The binder covers a mixed surface on large ribosomal subunit protein eL18: a greasy patch of proline, valine and tryptophan, bordered by charged helices and a short strand. It is a nanobody, and both chains are numbered sequentially as shown.

Target: MAKKIRKTNPVLVQLVRYLKIKSHENNAPIWKDIAERLERPLKNWANVNISRIERYANENEVVIVPGKVLSCGDLSKKITIAAWSFSKKAREKIEKAGGRCISIEQLVEENPEGKNVRIIG

Starting nanobody: EVQLVESGGGLVQPGGSLTLSCAASGFTLDTFTLAWYRQAPGKKRELVAFIGFEGTAFYMDSVKGRFTISRDNAKNSVYLQMNSLRAEDTAVYYCAALDKDTLEESWGQGTLVTVSS

The two are predicted to dock like this:
Amino acid sequence: MAKKIRKTNPVLVQLVRYLKIKSHENNAPIWKDIAERLERPLKNWANVNISRIERYANENEVVIVPGKVLSCGDLSKKITIAAWSFSKKAREKIEKAGGRCISIEQLVEENPEGKNVRIIG
Amino acid sequence: EVQLVESGGGLVQPGGSLTLSCAASGFTLDTFTLAWYRQAPGKKRELVAFIGFEGTAFYMDSVKGRFTISRDNAKNSVYLQMNSLRAEDTAVYYCAALDKDTLEESWGQGTLVTVSS
């Protein structure tokens, strides 16, 4: 039984539900994986600094972080990053490198089958 | 003091339109997910629509195609354009700002929308 913050916040509950539906509809297991990670307690969510994204992601890649993107480090690569949230400074650094900060919902809408998406976190 | 203040509610005929506004003071909305909720008499409060910091909107099925949420970070405001209104849209509408780091929400006091002949 999942005990969770998600039961008390309708936006998160809706995201989790949306991901599970889209995983089934598009035969895209990645969305179910992300949904299950977001069902965990908030303290167990990913917290991923820019430096880790720079280290593991390739230029022009699409990255999903099931949690928060933090601002420590430098980003020189043009990367599209979807996450639950971004610090303000992290958004600035990603955009300065020519990349995009998007919501998880937007990523699913743009890429329903979840192809070529790297999970970091 | 941190406040969200809704406005624009009122009485409208079925098929009509209304624009709700919500302005924040005491904090900036630019990093928040912004949402509209509604509560009809005798019913639980329900999510209507939300919009992320980047401007991507999401709508519950009951309002999809009829309602449009938008944000204006320069005016520190969020809006709900409601078209093709129906009797079942009658409710008190609440603006909320979700802090996605803590999952805590800040709420307005609500604005009443009545859809009636």

At the start, the framework rests on target P10, V11 and Q14, the CDR2 loop reaches target S103, and CDR3 gathers around target W84. Each candidate is compared with the current lead, initially this design. All structures and outcomes are computed, with no experimental confirmation.

## Candidate 1: A longer acid

Problem: What does D101E in CDR3 do?

Solution: The predicted effect is negative. Glutamate keeps the salt bridge to target K68 but loses the hydrogen bond to target S85, and binder D30 loses its salt bridge to target K88. The extra carbon may fit poorly in this setting.

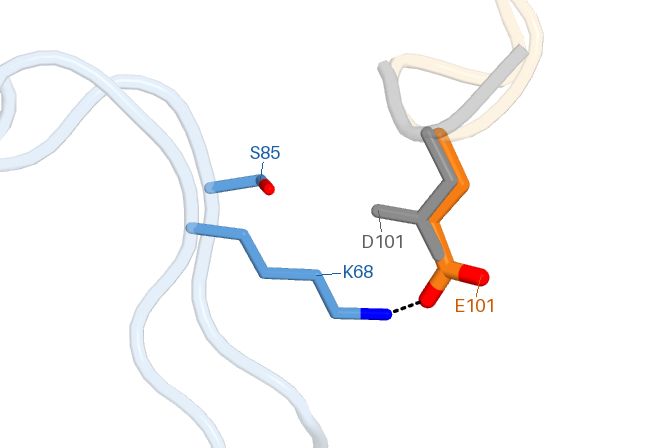
D101E, with the old side chain gray, the new one orange, and target K68 and S85 blue. Throughout, dashed lines are the polar contacts of just the one model drawn; the discussion ignores those that don't recur across predictions.

## Candidate 2: Across two loops

Problem: How do F50I and E54H in CDR2 fare with L98I and E105R in CDR3?

Solution: Predicted affinity decreases sharply, and no reliable binding arrangement emerges. In the lead, binder F50 and L98 both touch target V11, while binder E54 hydrogen-bonds to target S103. Disturbing any of these could be responsible.

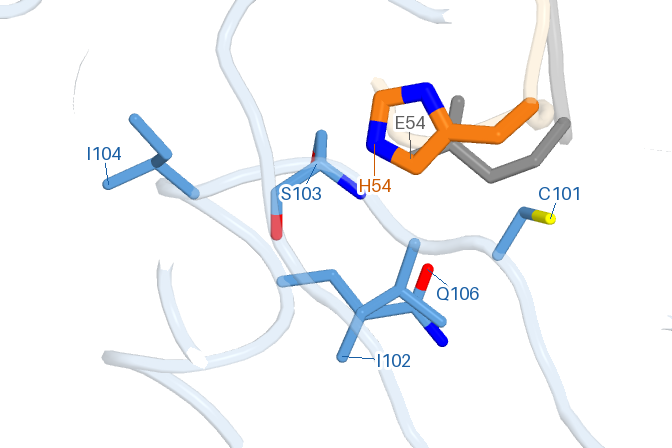
E54H, overlaid on the lead's pose, near target I102, S103 and Q106.

## Candidate 3: A more polar CDR2

Problem: What follows from F53N, E54R and F58N?

Solution: The set is predicted to be very harmful, leaving the binder's placement uncertain. It removes the rings that lay against target F86, R91 and Y18, and reverses the charge beside target S103. Small, polar asparagines probably cannot cover the same surface.

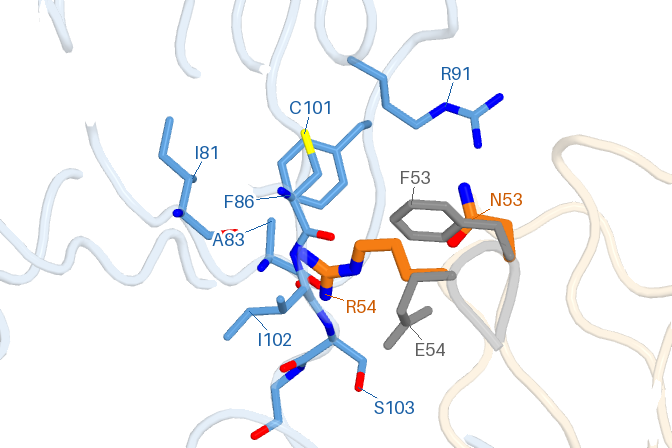
E54R and F53N, overlaid on the lead's pose, near target F86, R91 and S103.

## Candidate 4: The end of CDR3

Problem: Does the binder mutation E105T matter?

Solution: It is far inferior by the score. Glutamate only grazed target N9 and P10, whereas threonine hydrogen-bonds to N9. However, framework L47 trades target P10 and V11 for Q14, a loss of hydrophobic contact that may outweigh the new bond.

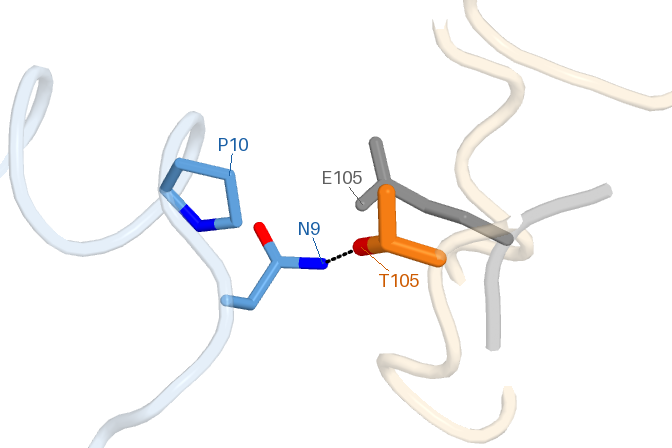
Binder E105T beside target N9 and P10.

## Candidate 5: Two glutamates and an isomer

Problem: What happens with D30E, F53E and L98I, one in each CDR?

Solution: They are expected to reduce affinity greatly, and the binder shifts. Binder E53 exchanges aromatic packing for a salt bridge to target R91, binder E30 loses target K88, and binder I98 only brushes target N9 and V11. One new charge pair seems poor compensation.

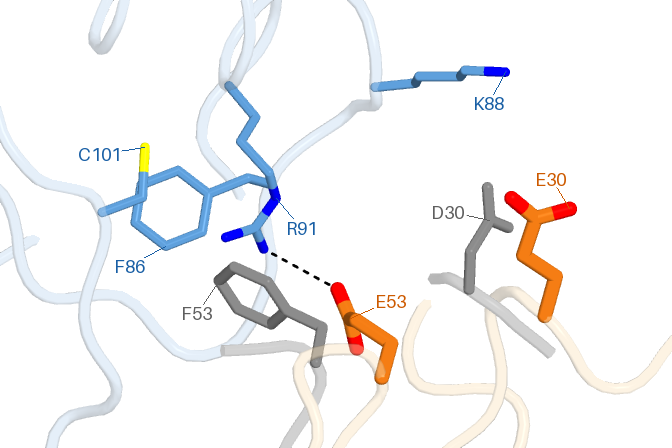
F53E and D30E with target F86, K88 and R91.

## Candidate 6: Aliphatic side chains

Problem: What about D30M in CDR1 with D101I and L103V in CDR3?

Solution: The predicted effect is strongly negative. Binder I101 reaches target F86, and binder V103 finds target I5 but leaves W84. The salt bridges to target K68 and K88 both vanish, plausibly contributing to the drop.

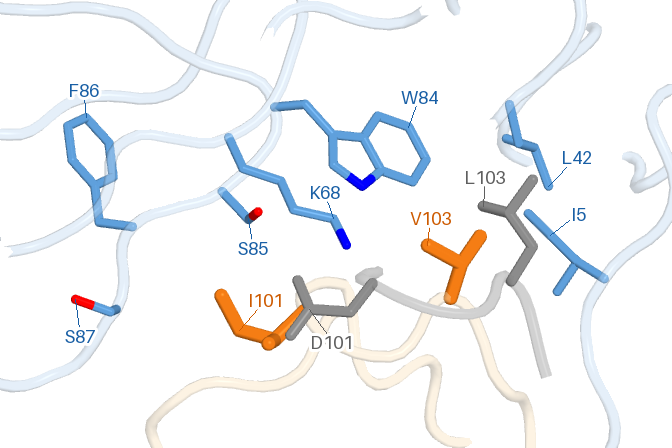
L103V and D101I among target I5, L42, K68 and W84.

## Candidate 7: Tryptophans in CDR3

Problem: How does CDR3 respond to L98V, K100W and L103W?

Solution: Predicted affinity decreases steeply, with no dependable model of the complex. All three original residues touch target W84, so two bulky rings may crowd that site.

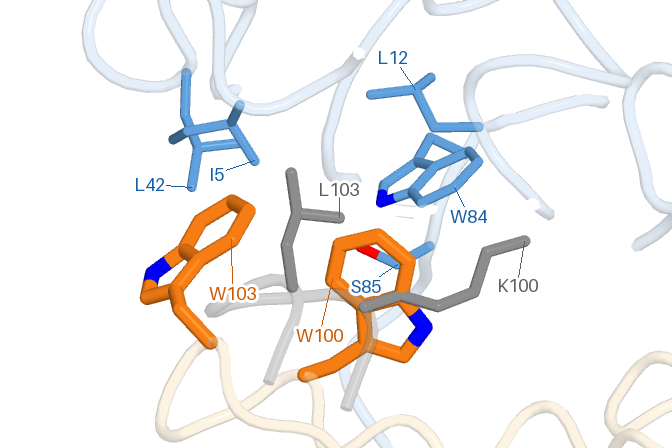
L103W and K100W, overlaid on the lead's pose, around target L42 and W84.

## Candidate 8: Reshaping CDR1 and CDR2

Problem: What comes of T31Q, F53I, E54T and F58Y?

Solution: This candidate is far inferior by the score and cannot be placed with confidence. It gives up the ring against target F86 and R91 and the acid bonded to target S103, though neither loss is tested alone.

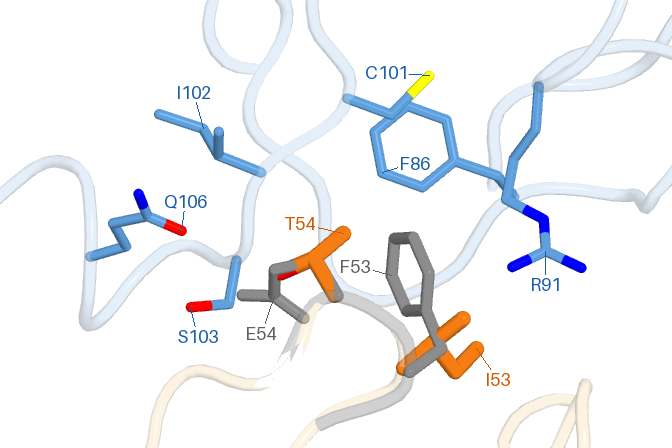
E54T and F53I, overlaid on the lead's pose, near target F86, R91 and S103.

## Candidate 9: Lysine to arginine

Problem: What does K100R in CDR3 change?

Solution: Predicted affinity increases, and this becomes the current lead. Arginine preserves lysine's packing and hydrogen bonds with target W84 and adds a salt bridge to target E105. Its longer reach and broad charged tip probably let it serve both sites.

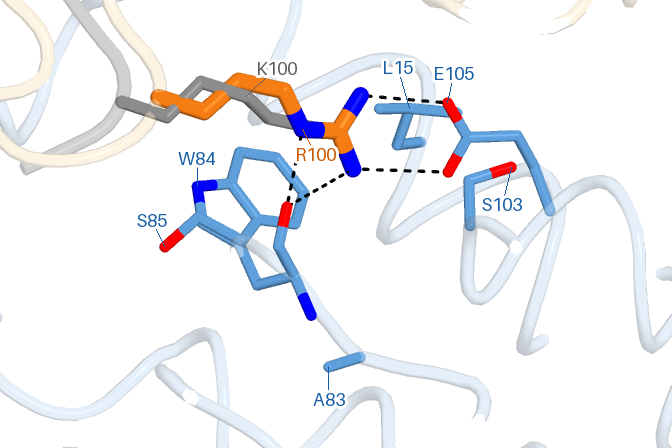
K100R with target W84, S85 and E105.

## Candidate 10: A ring, an acid and a valine

Problem: How do T31Y in CDR1 and E54D and T56V in CDR2 perform?

Solution: Together they are predicted to be helpful, and all three carry forward. Binder Y31 leans on target R91, where threonine had no lasting contact. Binder D54 hydrogen-bonds to both the backbone and side chain of target S103. Binder V56 gives up a hydrogen bond to target Q106 but lies along target E105, Q106 and E109, whose carbon stems may suit valine.

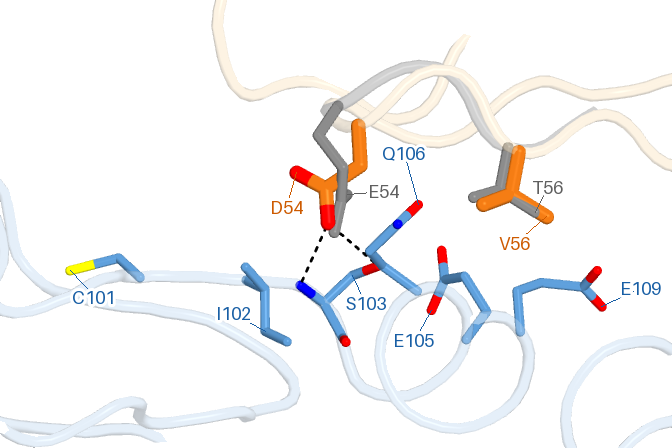
E54D and T56V beside target S103, E105, Q106 and E109.

## Candidate 11: Rearranging the aromatics

Problem: What is the effect of Y31D, F53H and E104Y, spread over the three CDRs?

Solution: They are expected to reduce affinity substantially. Binder H53 hydrogen-bonds to target R91 instead of resting on target I102 and S103. Binder D31 hardly reaches target R91, and binder Y104 loses glutamate's contacts with target A2, K3 and K4. The lost packing is a likely cause.

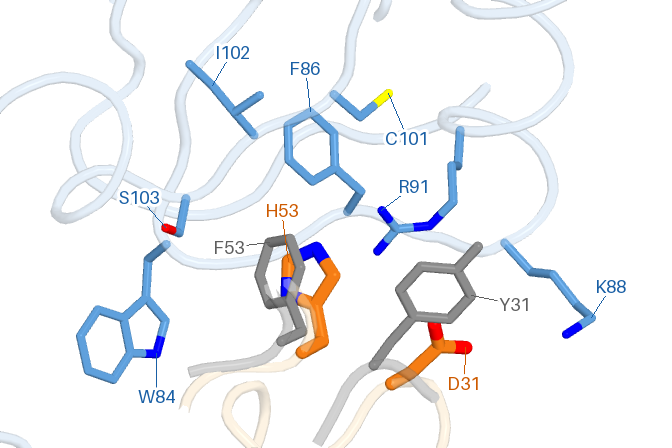
F53H and Y31D near target K88, R91, I102 and S103.

## Candidate 12: Adjusting side-chain size

Problem: How do G52T and F58L in CDR2 combine with D101E and L103M in CDR3?

Solution: The predicted effect is positive, and all four enter the current lead. Binder T52 meets target S103 and E105, apparently filling space that glycine left open, while binder L58 retains target Y18 and E105. Binder E101 swaps its salt bridge to target K68 for a backbone hydrogen bond, and binder M103 keeps only target W84. Framework D61 gains a salt bridge to target R17. Since D101E alone was unfavorable earlier, either its context matters or its companions outweigh it.

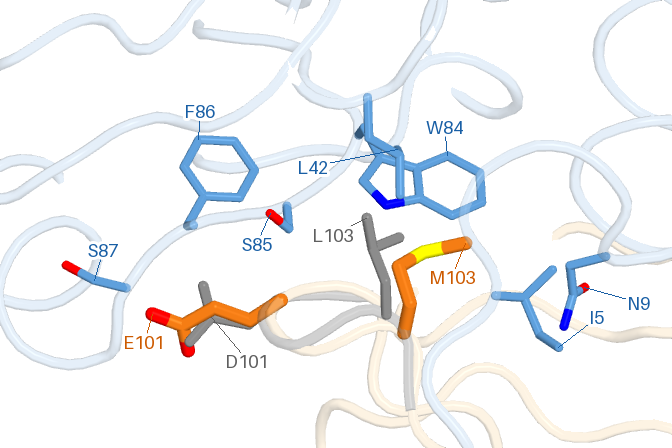
L103M and D101E with target I5, L42, W84 and S87.

## Candidate 13: Valines and a methionine

Problem: Where do L58V in CDR2 and E101M and E104V in CDR3 take the design?

Solution: They are predicted to be very harmful, and the docking becomes uncertain. Valine may fall short of target Y18, which binder L58 touched. Removing two acids near target K3, K4 and K68 could also weaken charge attraction.

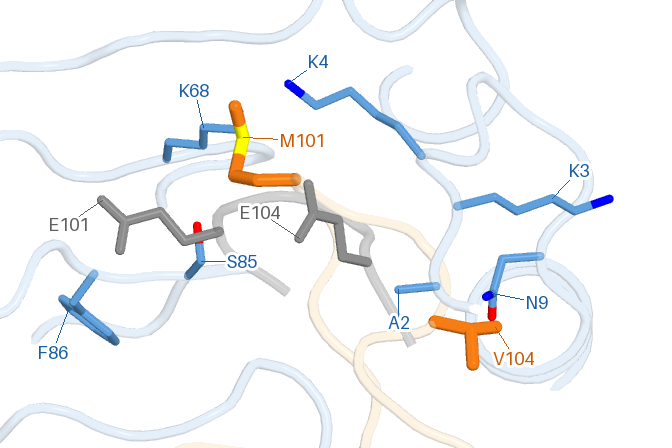
E101M and E104V, overlaid on the lead's pose, near target K3, K4 and K68.

## Candidate 14: Back to leucine

Problem: What does the CDR3 reversion M103L do?

Solution: It is predicted to be harmless but no real gain, so the lead keeps methionine. Leucine still touches target W84 and adds target I5 and L42, while binder K64 comes near the like-charged target R17. These effects may cancel.

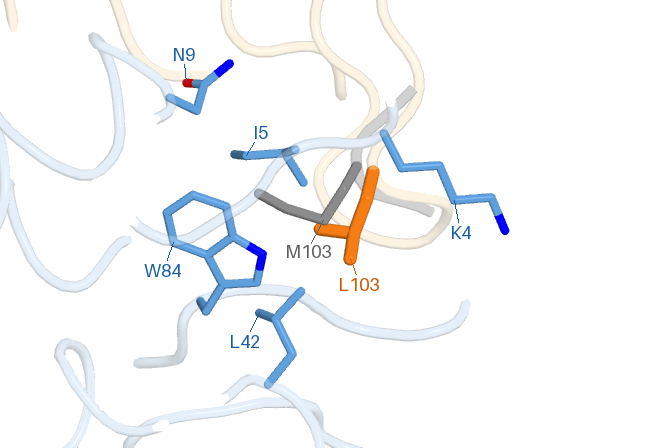
M103L among target I5, L42 and W84.

## Candidate 15: Changes in every loop

Problem: How do T33V, F50W, D54A and E101Q fare?

Solution: Predicted affinity decreases. Binder W50 and Q101 gain hydrogen bonds to target E105 and S85, respectively, but binder V33 eases off target V11. Alanine also cannot make aspartate's hydrogen bonds to target S103, a plausible but unisolated cost.

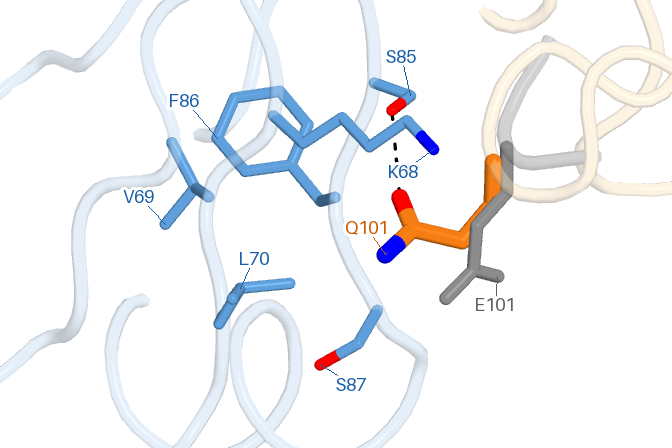
E101Q beside target K68, S85 and S87.

## Candidate 16: Arginine to tyrosine

Problem: What happens with R100Y in CDR3?

Solution: It is inferior by the score. Tyrosine lies against target W84 and S85 but loses the backbone hydrogen bond to W84 and the salt bridge to target E105. As with lysine, touching W84 without that bridge seems less effective.

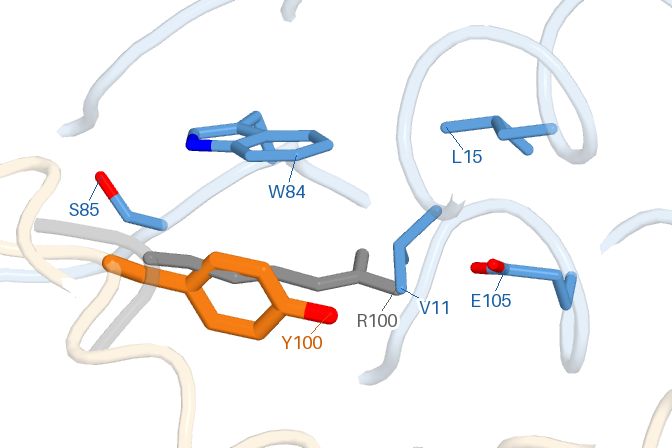
R100Y with target W84, S85 and E105.

## What eL18 wants from a binder

The best design is candidate 12, far superior to the start by the score and with a confidently modelled interface. It carries T31Y, G52T, E54D, T56V, F58L, K100R, D101E and L103M.

Final nanobody: EVQLVESGGGLVQPGGSLTLSCAASGFTLDYFTLAWYRQAPGKKRELVAFITFDGVALYMDSVKGRFTISRDNAKNSVYLQMNSLRAEDTAVYYCAALDRETMEESWGQGTLVTVSS

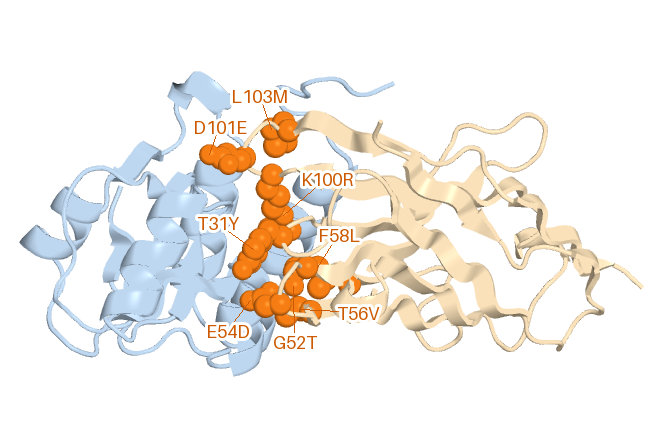
The final complex, with the target pale blue, the binder pale orange and the mutated side chains as orange spheres.

The predictions most clearly favor arginine at binder position 100, spanning target W84 and E105. Nearby they favor medium-sized hydrophobic residues: leucine at 98, and methionine or leucine at 103. Binder T33, Y37, L47 and F50 cover the patch at target P10 and V11.

In CDR2, the favored pattern is threonine at 52, phenylalanine at 53, an acid at 54 to hydrogen-bond with target S103, and hydrophobic side chains at 56 and 58. In CDR1, tyrosine at 31 adds contact with target R91. These preferences come from grouped mutations, so each is less certain.

The predictions argue against replacing binder F53 with polar residues, removing the acid at 54, loading CDR3 with tryptophans or stripping its acids, including binder E105. Across these candidates, a new hydrogen bond is a poor guide to predicted affinity when existing packing is lost along the way.